Side-chain swaps in a minibinder for a Runella DUF4468 protein

The target is a DUF4468 domain-containing protein from Runella.

Target sequence: MPIRFLFFCLFPLVSCAQTFSYGRFVARNHTVVWTEKFEIKDMDEPIIVDAVKEQLSGKEYVRFDTLQQHEIVSGWLINPPATAIAKARFRVDILYEGYVVAVSEIVESASNVEAPLESCLLESNGSFIKNPPKRVETLDSFLIKLFEIKQ

Starting minibinder sequence: MSEEELEINKKAAKALIKGVRKSVEAGRLFKLFGLLVMFYDELLELEKQVADFAMGEMIRVISASDEDQEKAAEKASKMILKFVDEYEEELNQ

The two are predicted to dock like this:
């Protein structure tokens, strides 16, 4: 889903931090979030909640939060396979006709050194680097497959 | 944009502003973010300006630690309400 953002630095009382996009990755104030919508028609929200939980519970690297709110599924990804990610926070909000996923606080690990994804993905001005490394596209594909309910 | 299209856009944006204000005042920022993301592609151009600002402010909240989340939400709410008030005033001209 494309997200368009406006540059508002001319408003004296409104923070005009610029927002940038690279695919499903969105950056603002030097902070990166991965977000995507998943549409499901003709399914009740409690059933969607259960389906998301079932999809995720089959993965050893998923750690659900101990307290869950109705219509929210949240937790952490810990060392998910086939990625450079050491950990990442996820939140799924179940809504009318689907759900929206946000993945944040993404930390990479290479050679036992952990660093926020922002440190390798953003320029000093907060925009995305021109040629993001291929592992970023690998992460994007991994997250789509992880959160998309099969069927 | 034609004058007729502009008036349709303004009316739709004002309706969205009312929904955004209601959601923010009810403290339902995450639900608001999800709804805006879910239906973004169906929004008209002037509606997208409202959605872009609200969704952008929510990036700070989504990325805040659990400890900082309440404060980040309060700041985002204040910024969103200020923006929609100013934008609504602009649309009424």
């Amino acid at each position: 889903m494309p997200i368009r953002f406006l540059f508002f630095c001319l408003f004296p009382l409104v923070s005009c931090a610029q927002t940038f996009s690279y695919g499903r990755f969105v950056a603002r104030n030097h902070t990166v979030v991965w977000t995507e919508k998943f549409e499901i028609k003709d399914m009740d929200e409690p059933i969607i909640v259960d389906a998301v939980k079932e999809q995720l519970s089959g993965k050893e690297y998923v750690r659900f939060d101990t307290l869950q709110q109705h219509e929210i599924v949240s937790g952490w990804l810990i060392n998910p396979p086939a990625t450079a990610i050491a950990k990442a926070r996820f939140r799924v909000d179940i809504l009318y006709e689907g759900y929206v996923v946000a993945v944040s606080e993404i930390v990479e690990s290479a050679s036992n050194v952990e660093a926020p994804l922002e440190s390798c993905l953003l320029e000093s001005n907060g925009s995305f680097i021109k040629n993001p490394p291929k592992r970023v596209e690998t992460l994007d594909s991994f997250l789509i497959k992880l959160f998309e309910i099969k069927q | 944009m034609s004058e007729e299209e502009l008036e349709i856009n303004k009316k739709a944006a004002k309706a969205l502003i009312k929904g955004v204000r209601k959601s923010v005042e009810a403290g339902r920022l995450f639900k608001l973010f999800g709804l805006l993301v879910m239906f973004y592609d169906e929004l008209l151009e002037l509606e997208k300006q409202v959605a872009d600002f609200a969704m952008g402010e929510m990036i700070r909240v989504i990325s805040a630690s659990d400890e900082d989340q309440e404060k980040a939400a309060e700041k985002a709410s204040k910024m969103i309400l200020k923006f929609v008030d100013e934008y609504e005033e602009e649309l009424n001209q």

Every structure and every effect on binding described here is computed, not measured.

Q: The starting binder is the incumbent, the design to beat. If p.Lys31Phe is made in its second helix, would you expect a stronger or weaker binder?

A: Much weaker, by prediction. Binder Lys31 forms a salt bridge with target Glu71, a pairing that an uncharged phenylalanine ring cannot make. That loss is a plausible cause, although the variant cannot be placed reliably on the target, so its new contacts are unknown.

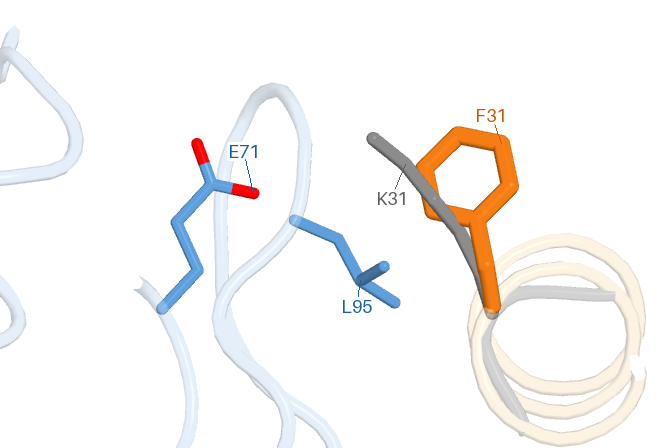
The p.Lys31Phe swap is overlaid on the incumbent's pose near target Glu71 and Leu95, with the old side chain gray, the new one orange and target residues blue. These views use one predicted model apiece and draw its polar contacts as dashes; the text counts only contacts that most of the models share.

Q: Does p.Glu57Lys, in the binder's third helix, improve recognition of the target?

A: No, predicted recognition worsens sharply. Binder Glu57 makes a salt bridge with Arg28 on a target strand. Lysine reverses the charge, probably turning attraction into repulsion, and no dependable bound arrangement emerges.

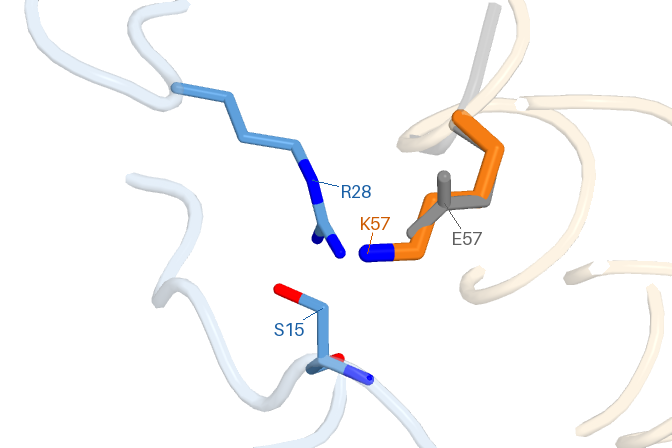
The p.Glu57Lys swap is overlaid on the incumbent's pose beside target Ser15 and Arg28.

Q: Does p.Met38Tyr, in the second helix, leave the binder's affinity intact?

A: No, predicted affinity drops steeply. Binder Met38 rests against target Lys37, Gly98 and Tyr99 and has a backbone hydrogen bond with that lysine. The tyrosine design's placement is uncertain. A flexible methionine can presumably follow this surface in a way that a broad, rigid ring cannot.

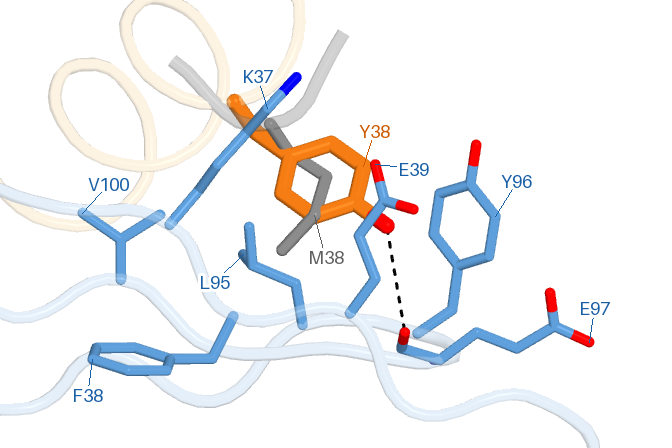
The p.Met38Tyr swap is shown with target residues including Lys37, Phe38, Leu95 and Val100.

Q: Evaluate p.Arg60Lys, in the third helix: better binder, worse binder, or equivalent?

A: A far worse binder, as modelled. Binder Arg60 only grazes target Asn29, and lysine keeps the positive charge, yet the design has no clear docking position. So slight a contact does not explain so large an effect.

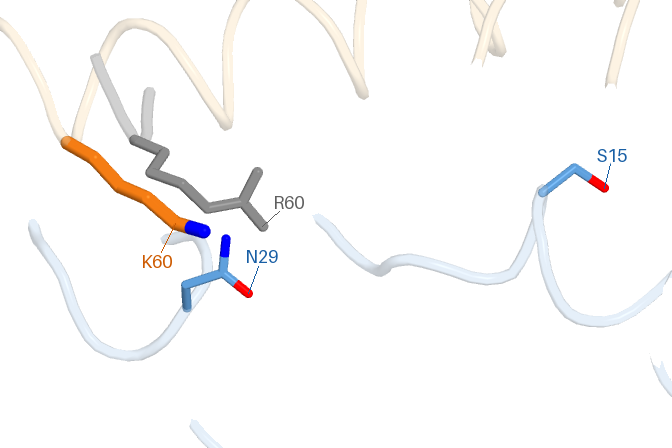
The p.Arg60Lys swap is shown with target Ser15 and Asn29.

Q: Is p.Ala64Leu, in the loop after the third helix, favourable or unfavourable for binding?

A: Unfavourable, by prediction. Binder Ala64 lightly brushes target Glu105, while the leucine design's contacts are unresolved. A larger hydrophobic group may be a poor neighbour for that charged side chain, or it may crowd the binder's loop.

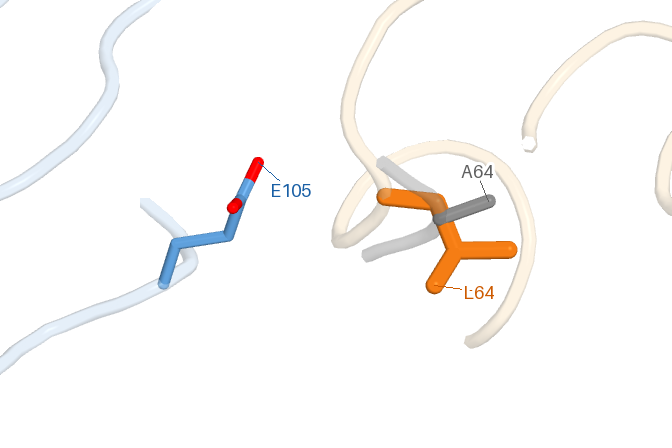
The p.Ala64Leu swap is overlaid on the incumbent's pose beside target Glu105.

Q: With p.Val37Tyr in the second helix, would you call the binder stronger or weaker?

A: It is predicted to be much weaker. Binder Val37 meets target Val100 in a contact between two compact hydrophobic side chains. Tyrosine yields no trustworthy fit, perhaps because its ring holds the helix away from the target strand.

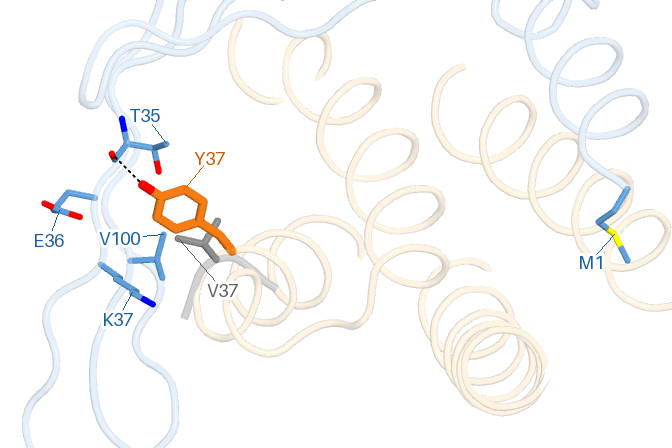
The p.Val37Tyr swap is shown with target residues including Thr35, Lys37 and Val100.

Q: Does p.Tyr40Ile, also in the second helix, confer improved recognition?

A: No, computed recognition worsens. Binder Tyr40 has no lasting contact with the target, and the isoleucine design docks ambiguously. The contacts offer no explanation, though an effect on the binder's own packing is possible.

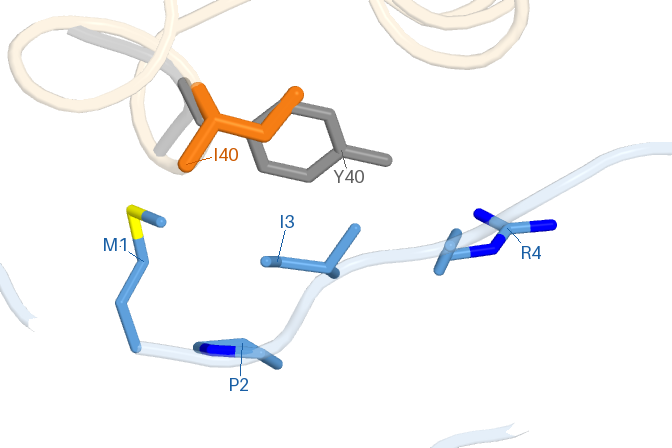
The p.Tyr40Ile swap is overlaid on the incumbent's pose with target Met1, Pro2, Ile3 and Arg4.

Q: Is affinity intact after p.Asp41Val in the second helix?

A: No, expected affinity falls a long way. Binder Asp41 forms a salt bridge with target Lys37. Valine offers that lysine neither a negative charge nor a side-chain hydrogen bond, which may be why no convincing complex appears.

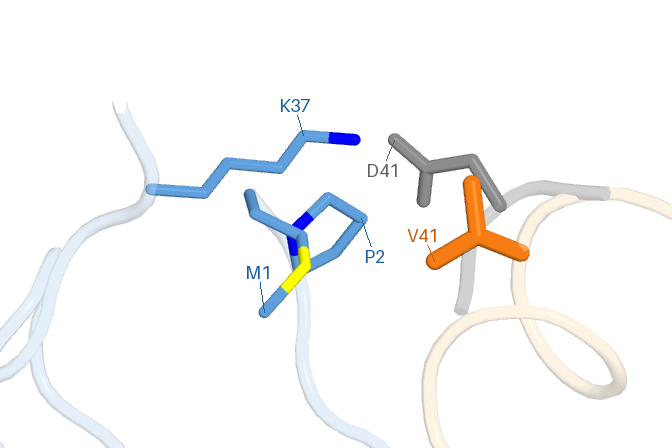
The p.Asp41Val swap is overlaid on the incumbent's pose with target Met1, Pro2 and Lys37.

Q: Evaluate p.Tyr40His, in the second helix: better, worse, or equivalent?

A: About equivalent in predicted binding, so the incumbent stays. Neither tyrosine nor histidine keeps a consistent contact with the target here. Both have flat aromatic rings with polar atoms, which suggests that this kind of side chain suits the position better than branched isoleucine.

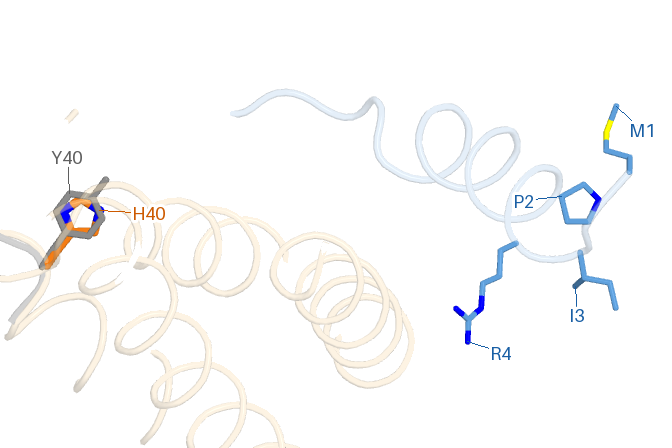
The p.Tyr40His swap is shown with target Met1, Pro2, Ile3 and Arg4.

Q: State whether p.Phe33Lys, in the second helix, is favourable or unfavourable for binding.

A: Strongly unfavourable, as computed. Binder Phe33 makes only glancing contact with target Thr35 and Val100, and the lysine design cannot be positioned with confidence. Charge may be unwelcome beside the target's valine, or the ring may support the binder's fold. The contacts do not settle it.

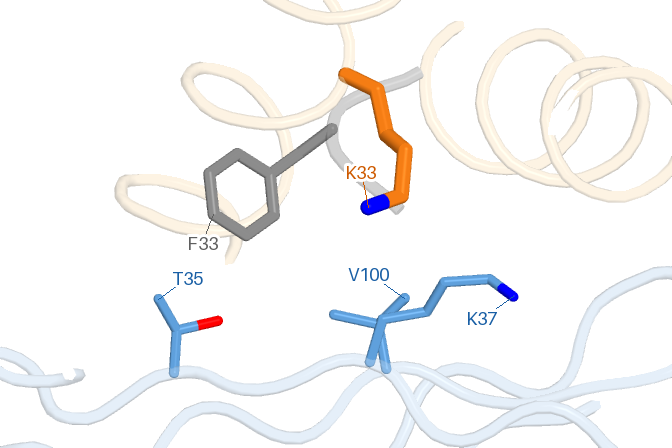
The p.Phe33Lys swap is shown with target Thr35, Lys37 and Val100.

Q: If p.Glu45Ala is made in the third helix, is the result a stronger or weaker binder?

A: Far weaker, by prediction. Binder Glu45 has no regular partner on the target, yet removing its acidic group leaves the binding mode undefined. No lost contact accounts for this result.

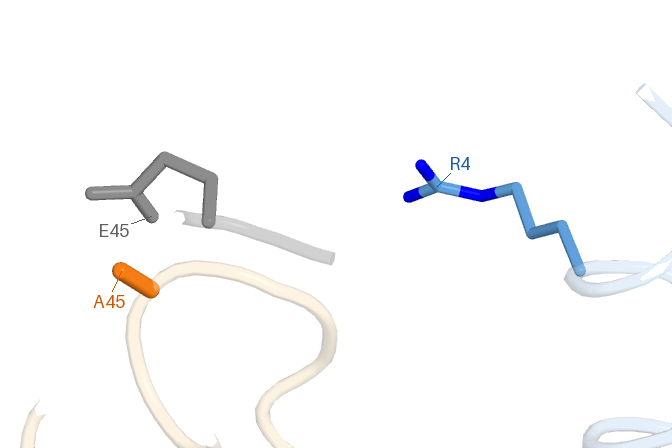
The p.Glu45Ala swap is shown with target Arg4.

Q: Does p.Asp52Val, further along the third helix, improve recognition?

A: No, modelled recognition is much poorer. Binder Asp52 holds no persistent target contact in the incumbent, and the variant's placement is unreliable, so the cause is unclear. Valine's branching close to the backbone suits helices poorly, but aspartate is no strong helix former either.

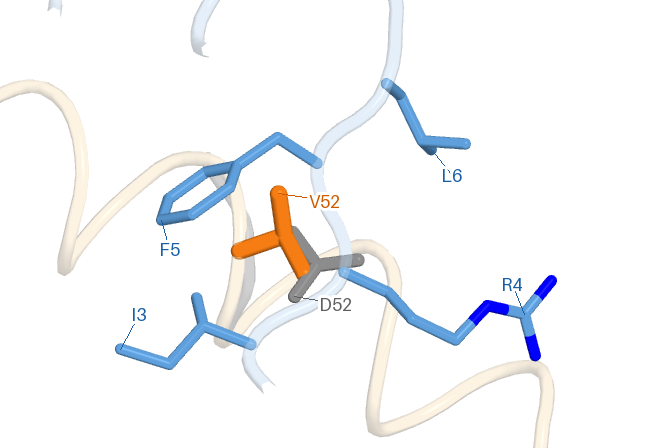
The p.Asp52Val swap is overlaid on the incumbent's pose with target Ile3, Arg4, Phe5 and Leu6.

Q: Does p.Val37Ile, in the second helix, leave affinity intact?

A: No, computed affinity drops heavily. Binder Val37 sits against target Val100, and although isoleucine adds just one carbon, the design has no settled fit. Together with the tyrosine result, this suggests a tight space with little room for anything larger than valine.

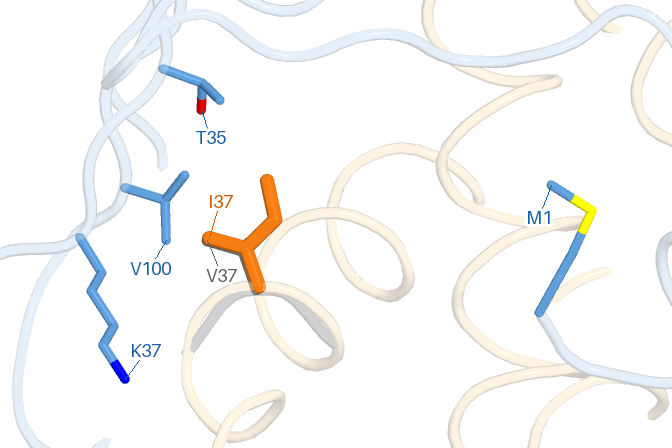
The p.Val37Ile swap is shown with target Met1, Thr35, Lys37 and Val100.

Q: How would you rate p.Ile59Asp, in the third helix: better binder, worse binder, or equivalent?

A: A much worse binder, by prediction. Binder Ile59 nestles against target Val26, Arg28 and Val33. Aspartate could in principle pair with the arginine, but no reliable complex supports that idea. Losing hydrophobic packing and placing a charge against the valines are the likely costs.

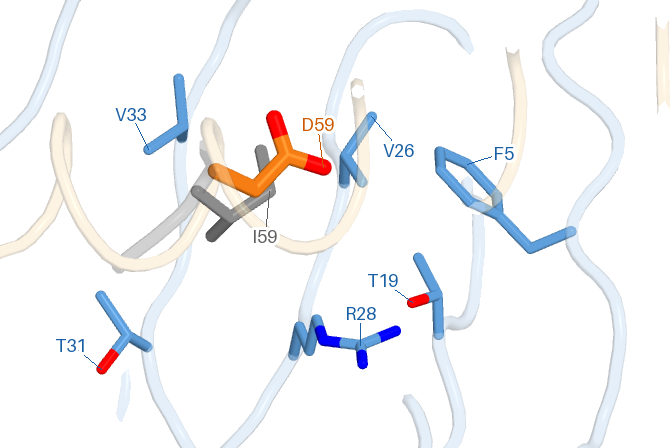
The p.Ile59Asp swap is overlaid on the incumbent's pose with target residues including Val26, Arg28 and Val33.

Q: Is p.Glu57Asn, in the third helix, favourable or unfavourable for binding?

A: It is predicted to be highly unfavourable. Asparagine is shorter and neutral, so it cannot reproduce binder Glu57's salt bridge with target Arg28, and the docking becomes uncertain. Since lysine also fares badly, the negative charge itself seems to matter.

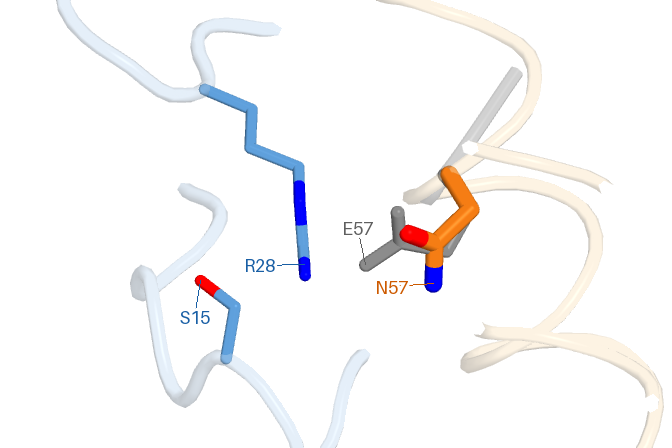
The p.Glu57Asn swap is overlaid on the incumbent's pose beside target Ser15 and Arg28.

Q: If p.Ser63Gly is made at the end of the third helix, would you expect a stronger or weaker binder?

A: Much stronger, by prediction, and this design becomes the incumbent. Binder Ser63 presses against target Thr31, whereas Gly63 lightly skims target Thr31, Val33, Ser104 and Glu105. Removing the side chain may let the helix settle more comfortably on the strands, or glycine's flexibility may ease the turn into the loop.

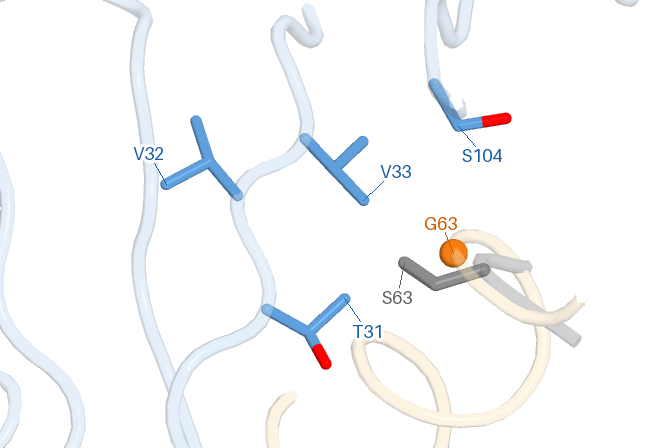
The p.Ser63Gly swap is shown with target Thr31, Val32, Val33 and Ser104.

Q: With binder Gly63 carried forward, does p.Met55Ala in the third helix improve recognition?

A: No, predicted recognition worsens greatly, and the incumbent keeps its methionine. Binder Met55 lies against target Ile3. Alanine is probably too short to maintain this hydrophobic contact, although the variant's position is too uncertain to confirm that.

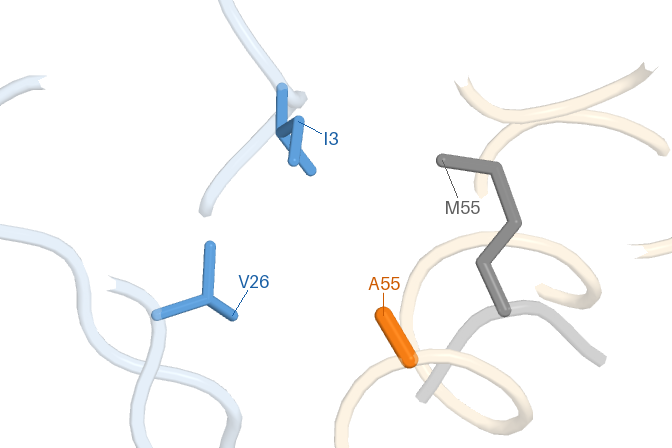
The p.Met55Ala swap is overlaid on the incumbent's pose with target Ile3 and Val26.

Q: Does p.Arg60Asp, in the third helix, leave the incumbent's affinity intact?

A: No, predicted affinity actually increases by a wide margin, and the swap is kept. In the Gly63 incumbent, binder Arg60 leans on target Asn29. Asp60 hydrogen-bonds to that asparagine and also lies against target Arg28, forming a salt bridge with it. An acid plausibly complements this arginine better than either arginine or lysine can, though that does not explain the earlier gap between those two.

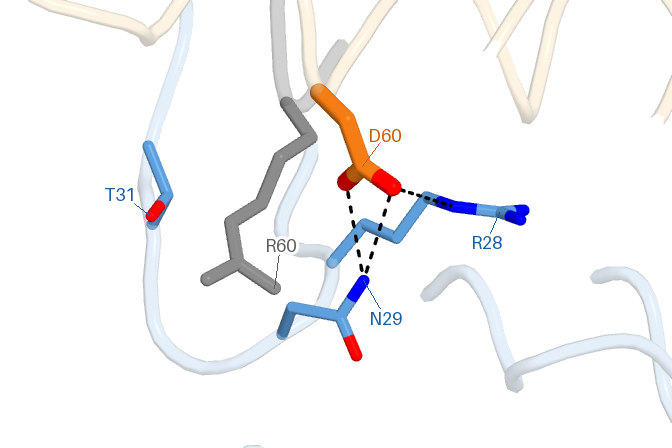
The p.Arg60Asp swap is shown with target Arg28, Asn29 and Thr31.

The best design overall carries p.Ser63Gly and p.Arg60Asp. It is predicted to bind far better than the starting binder, and its interface is modelled with confidence.

Final sequence: MSEEELEINKKAAKALIKGVRKSVEAGRLFKLFGLLVMFYDELLELEKQVADFAMGEMIDVIGASDEDQEKAAEKASKMILKFVDEYEEELNQ

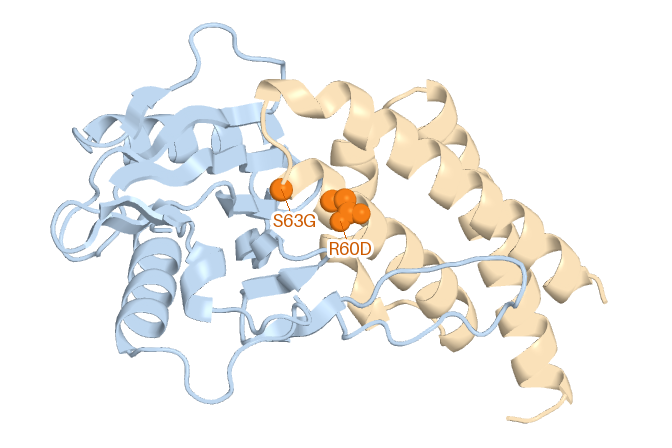
The whole final complex shows the target in pale blue and the binder in pale orange, with orange spheres marking p.Arg60Asp and p.Ser63Gly.

For this target, the predictions favour acidic binder side chains facing its basic ones: Glu57 and Asp60 at target Arg28, Asp41 at target Lys37, and Asp66, which no swap tests, at target Arg89. They also favour closely fitted hydrophobic groups: compact Val37 against target Val100, flexible Met38 among target Lys37, Leu95, Gly98 and Tyr99, and Ile59 over target Val26 and Val33. Glycine is preferred to serine at binder position 63, and methionine to alanine at 55.

Other contacts in the final model go untested. Binder Phe30 meets target Arg91, binder Leu35 meets target Leu95, and binder Ile62 meets target Val33 and Ser104. Binder Phe53, Phe83 and Tyr87 lay aromatic rings along the target loop bearing Phe11 and Val14.

The predictions argue against extra bulk at binder positions 37, 38 and 64, charge at 33 or 59, and loss of the acids at 41 or 57. They also favour retaining binder Lys31, Glu45, Asp52 and a ring at position 40, even though the final contacts give little explanation for those preferences.